User: What surface does this minibinder cover on its target, an HTH arsR-type domain-containing protein from unclassified Candidatus Aminicenantes?

Target: MNQTILEALFGKTRRSILGLLFRQPDEAFFVRKIIRLANVSPGAALRELKRLSEAGIIVRSTKDNHVLYQASPACPAYIELRSLFIGSP

Starting binder: PSEAEVAEARAFILRFASRDPEALRLYRQYRSSGISSDERLRALRRLLRAFGREGMERLFDEYAEYRRARRRQ

Modelled complex:
Amino acid sequence: MNQTILEALFGKTRRSILGLLFRQPDEAFFVRKIIRLANVSPGAALRELKRLSEAGIIVRSTKDNHVLYQASPACPAYIELRSLFIGSP
Amino acid sequence: PSEAEVAEARAFILRFASRDPEALRLYRQYRSSGISSDERLRALRRLLRAFGREGMERLFDEYAEYRRARRRQ
């Protein structure tokens, strides 16, 4: 993964959330787990998750009345976003 | 990475994008001030699609080589 390229493209909150979700695309994460693992403020995280979901980059779902988010394979440029965060060769 | 390294990476991405007029336009849009978050995300997705999988691989490979050459100086 090339951290310098990521920092050239993204601010901290967006970079941290996308990194978490796109490095583990098969997992849907509870919002509180995203906040904890990405180490971002709750308010910034909630706003960013909403923006990314509305843009179709991540998908929102629910389980037992809790909100989860996951990388969206249907996202335009999904493969390219994966490459950014996994540092493909 | 330092602020200087990030600025260097931004300049590198600009030069890389400059090889394709459409990618250059999208990168400049992505970096521009005064646009909404939605406009910026759309520009980003279009830019990445303009690079494509092969273009993304070239970006990372060339940047890694660029960094190695810089460290040897």

Expert: It covers a mostly helical surface formed by the target's N-terminal region, the stretch from R51 to I57, and the stretch from P76 to L84. Hydrophobic side chains lie there among charged ones. All structures and binding effects here come from predictions, not laboratory measurements.

Each round makes replacements in the template, meaning the best binder so far.

User: What does R53->W/M56->L do in round 1?

Expert: It comes out about level by the score, so the template stays. Both positions are in binder helix 4. The tryptophan touches target S88, whereas the arginine touches I79. The leucine keeps methionine's contact with target L84 and adds E80, but these shifts bring no net benefit.

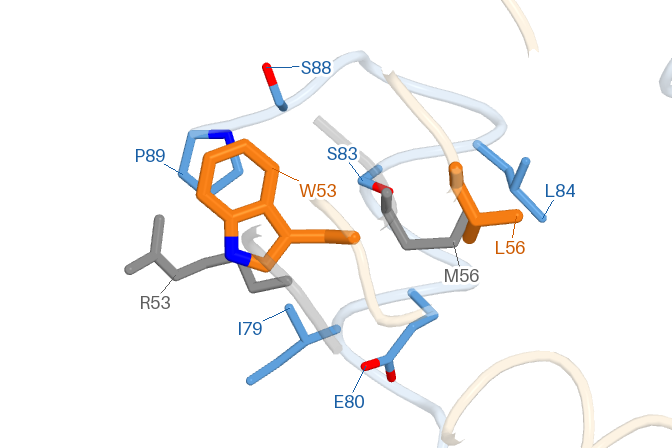
R53->W/M56->L near target I79, E80, L84 and S88, with old side chains gray, new ones orange and target residues blue. Throughout, dashed lines are the polar contacts of just the one model drawn; a bond that most other predictions lack is treated as absent in the text.

User: How does Y27->M/D61->H fare in round 2?

Expert: It underperforms in silico and is dropped. Neither position, in binder helices 2 and 4 respectively, has a lasting contact with the target before or after, so the contacts do not explain the loss.

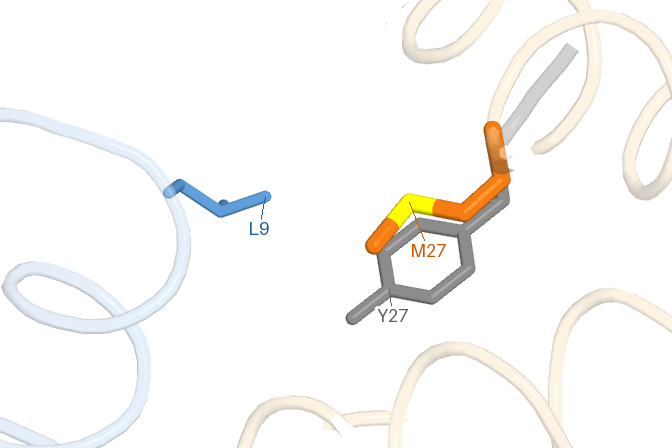
Y27->M, shown with target L9.

User: Round 3 brings L41->K/R49->D/M56->L/D61->F. What happens?

Expert: The calculation strongly disfavors it and finds no reliable placement for the binder. In the template's helix 3, L41 lies against target R14, L52 and A55, and R49 against target P76 and A77. A lysine beside the target's arginine could be repelled, and aspartate reverses the charge at 49, but neither can be singled out from the accompanying helix 4 replacements.

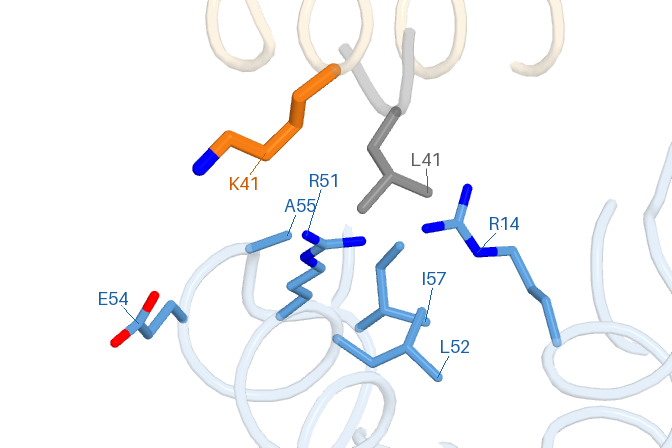
L41->K laid onto the template's pose, near target R14, R51, L52 and A55.

User: And V6->K/L48->F in round 4?

Expert: This pair is predicted to bind far worse, with no dependable docking arrangement. Template V6, in helix 1, touches target E7 and A8, while L48 in helix 3 nestles among target A77, E80, L81 and L84. A rigid aromatic ring may not fit that space, though the lysine could also contribute.

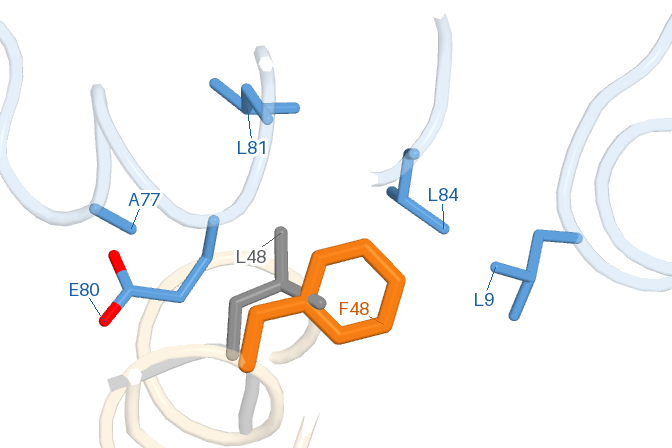
L48->F superimposed on the template's pose, among target A77, E80, L81 and L84.

User: What comes of S37->T/F60->V in round 5?

Expert: It is far inferior by the score. Binder position 37, in helix 3, touches target R51 either way. In helix 4, F60 rests on target N2, I5 and L84, whereas valine only grazes N2 and S88. Binder L48 also loses target L84. Valine is probably too short to fill this site.

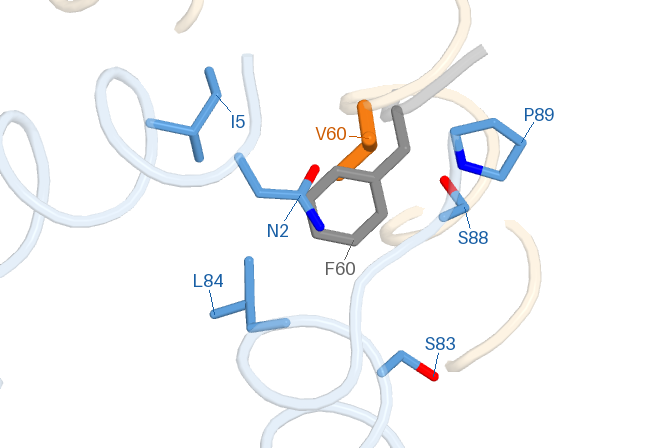
F60->V near target N2, I5, L84 and S88.

User: What about S37->D/M56->L in round 6?

Expert: It outperforms the template in silico by a wide margin and takes its place. Aspartate keeps serine's contact with target R51 and adds a salt bridge to it. Binder L56 again touches target E80 and L84. Since M56->L also appears in the neutral round 1, the charge pairing is the likelier cause, although it is not tested alone.

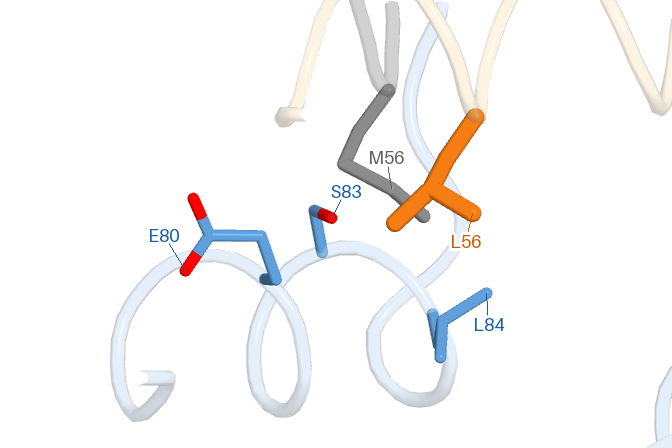
M56->L beside target E80, S83 and L84.

User: Round 7 is R53->L/R72->A. How does it compare?

Expert: The calculation has no real preference, and the template is unchanged. In helix 4, position 53 exchanges its contact with target S83 for I79 and E80, while position 72 has no stable contact in either form. Gains and losses elsewhere, including a lost hydrogen bond from binder R49 to the backbone of target P76, may cancel out.

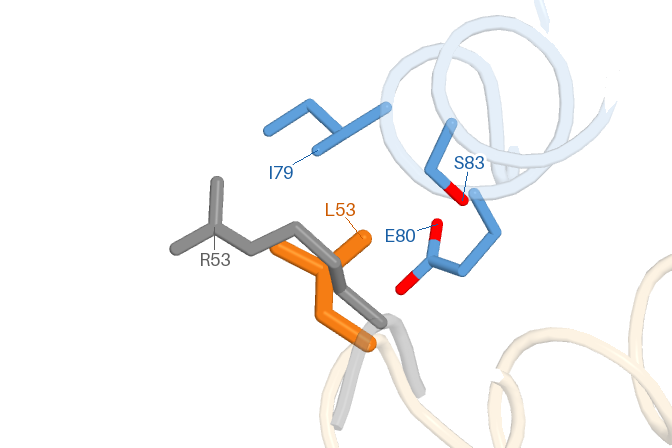
R53->L beside target I79, E80 and S83.

User: Where does L41->V/L59->F land in round 8?

Expert: It underperforms badly in silico. Binder L41 reaches target R14, R51, L52, A55 and I57, but valine retains only A55. In helix 4, F59 sits more fully against target I5 than leucine does, yet nearby binder L56 loses target L84 and binder Y63 loses target T4. Either thinner packing at 41 or crowding at 59 could be responsible.

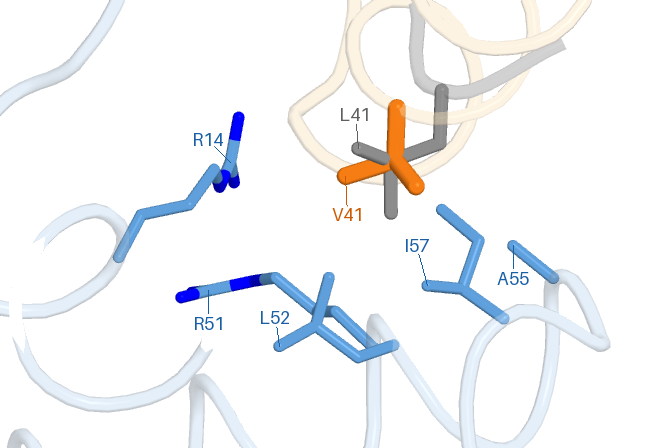
L41->V among target R14, R51, L52, A55 and I57.

User: And L41->T/Y63->F in round 9?

Expert: This variant is superior by the score and becomes the template. Threonine touches less of the target than leucine, but keeps L52 and A55 and forms a hydrogen bond to target R14. It is about the size of valine, so its hydroxyl may be what compensates for the lost packing. In helix 4, F63 keeps tyrosine's contacts with target T4 and I5 and adds N2, so it may share the credit.

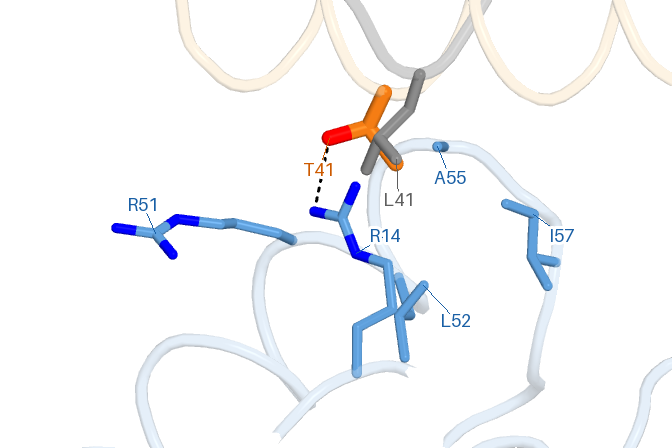
L41->T near target R14, L52 and A55.

User: What does A9->L/R45->K do in round 10?

Expert: Predicted binding is far worse, and the binder's position becomes uncertain. Template A9, in helix 1, sits against target T4, where leucine may be too bulky. R45, in helix 3, donates a hydrogen bond to the backbone of target A55 and lies along I57, C75 and P76. Lysine keeps the charge but lacks arginine's reach and flat guanidinium group, which may matter here.

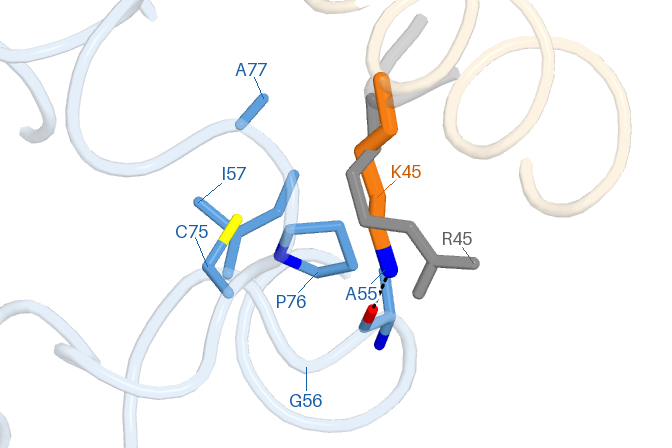
R45->K near target A55, I57, C75 and P76.

User: How does round 11 go, with D37->T/D38->Q?

Expert: It is heavily disfavored by the calculation. In helix 3, glutamine at 38 turns a like-charge encounter with target E54 into a hydrogen bond, which looks helpful. However, threonine at 37 touches target R51 without a salt bridge. As in round 6, this suggests that the charge pair matters, apparently more than the new hydrogen bond.

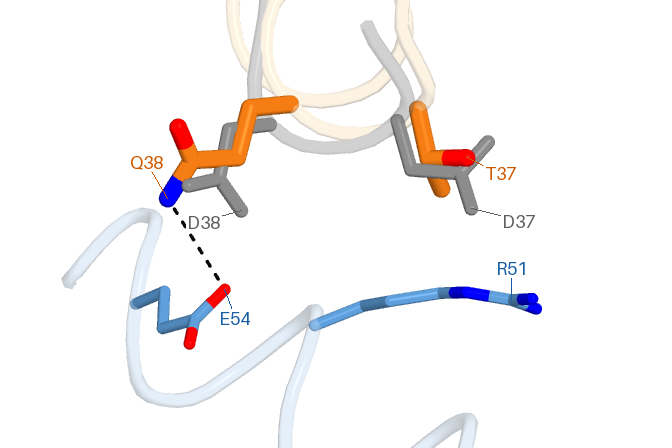
D37->T/D38->Q opposite target R51 and E54.

User: Round 12 combines T41->L/L48->I/R53->L/E54->D. What is the result?

Expert: By the score, it is far inferior. Leucine at 41 regains its broad packing but gives up the hydrogen bond to target R14. Isoleucine at 48 keeps target F10 and trades L81 for E80 and L84. Binder position 53 moves from target S83 to I79, and binder position 54 stays out of regular contact. The lost hydrogen bond and the altered branching at 48 are both plausible causes.

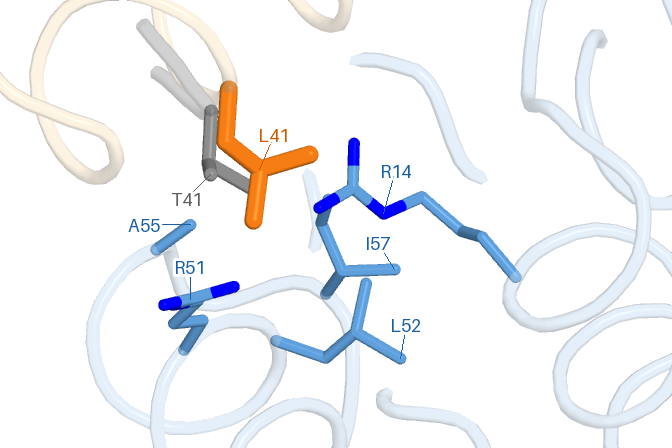
T41->L among target R14, R51, L52, A55 and I57.

User: What about V6->L/R53->L/F60->L/R67->Q in round 13?

Expert: It is predicted to bind better, and all four replacements enter the template. Binder L6 touches target E7 and A8 as valine does, and binder L53 meets target I79 instead of S83. L60 keeps target N2, I5 and L84 while giving up the ring's contacts with target M1 and L6, so leucine seems long enough where valine is not. Q67, in helix 4, loses a faint contact with target T4. The contacts do not reveal which replacement supplies the gain.

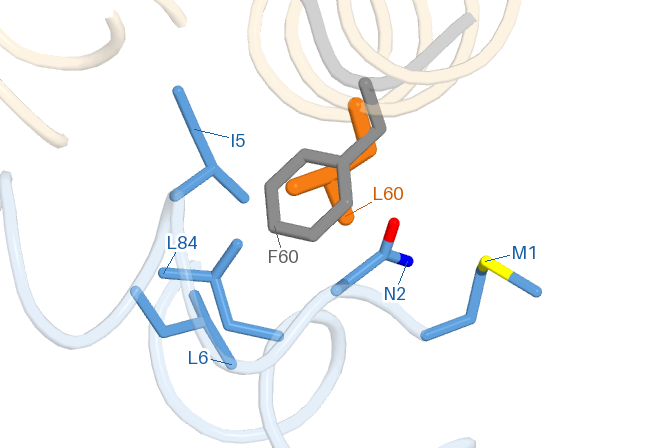
F60->L near target M1, N2, I5, L6 and L84.

User: How does E5->D/L48->D/L60->Q/F63->G fare in round 14?

Expert: It underperforms severely in silico, with no trustworthy complex. Binder E5, in helix 1, only brushes target T4, but the others provide hydrophobic packing: L48 on target F10 and L81, L60 on target I5 and L84, and F63 on target T4 and I5. A charge, a polar amide and a glycine probably dismantle that packing.

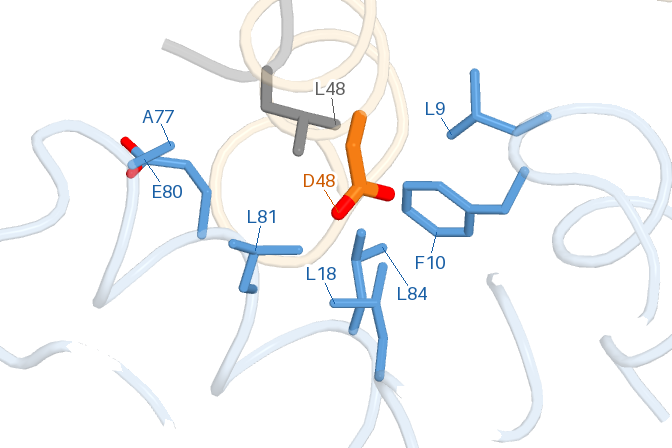
L48->D laid onto the template's pose, near target F10, E80, L81 and L84.

User: And I13->R/R45->D in round 15?

Expert: The calculation disfavors it sharply and cannot place the binder with confidence. Template I13, in helix 1, covers target I5, A8 and L9, a nonpolar patch that is likely a poor home for arginine. An aspartate side chain at 45 cannot donate the hydrogen bond to the backbone of target A55. Either change might be enough.

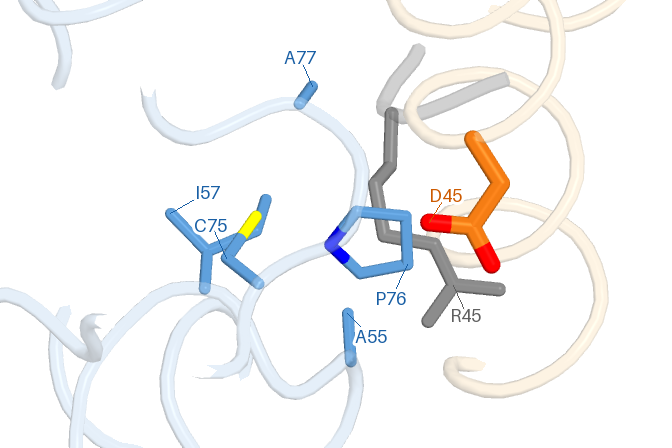
R45->D overlaid on the template's pose, beside target A55, I57, C75 and P76.

User: What comes of L6->V/Y30->D/D37->E/R42->H in round 16?

Expert: It is predicted to bind far worse, and no reliable pose emerges. Template Y30, in helix 2, rests on target L9 and hydrogen-bonds to its backbone. R42, in helix 3, bonds to the backbone of target E54 and touches A55. The shorter aspartate and histidine may not span those gaps. Valine at 6 occurs in earlier templates and glutamate keeps the charge at 37, so these seem milder, though the effects are not separated.

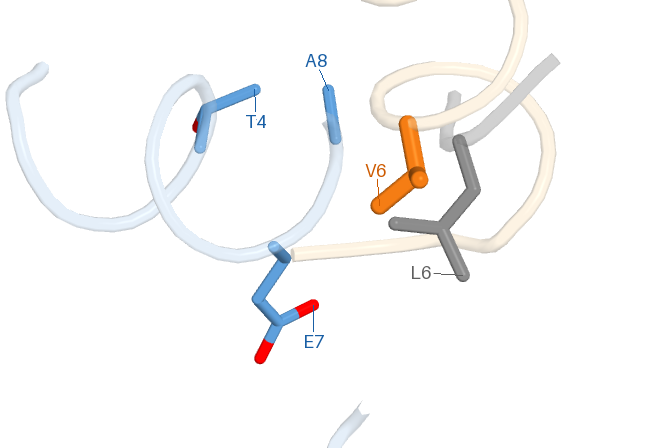
L6->V laid onto the template's pose, near target T4, E7 and A8.

User: Which design is best overall?

Expert: The template from round 13, which is far superior to the start by the score. It carries V6->L/S37->D/L41->T/R53->L/M56->L/F60->L/Y63->F/R67->Q.

Final binder: PSEAELAEARAFILRFASRDPEALRLYRQYRSSGISDDERTRALRRLLRAFGLEGLERLLDEFAEYQRARRRQ

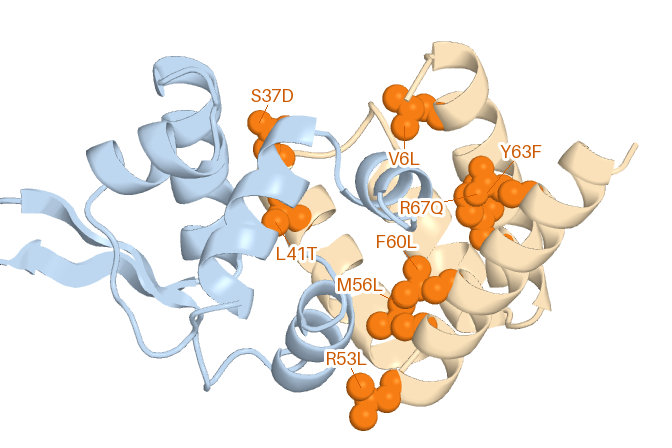
The final complex, with the target pale blue, the binder pale orange and side chains that differ from the start as orange spheres.

User: What does this target want from a binder?

Expert: The predictions favor well-fitted hydrophobic side chains: binder I13 against target I5, A8 and L9, binder L48 against target F10 and L81, and binder L56, L60 and F63 across the patch around target I5 and L84.

They also favor specific polar partners: aspartate at 37 for target R51, threonine at 41 for target R14, and the long hydrogen-bonding side chains Y30, R42 and R45 for the target backbone at L9, E54 and A55. Binder position 53 appears tolerant.

They disfavor designs that put charges into the hydrophobic patches, reshape L48, shorten the backbone-binding side chains, place valine at 41 or 60, or give up the salt bridge to target R51. Because every round combines replacements, these preferences for individual positions remain inferences.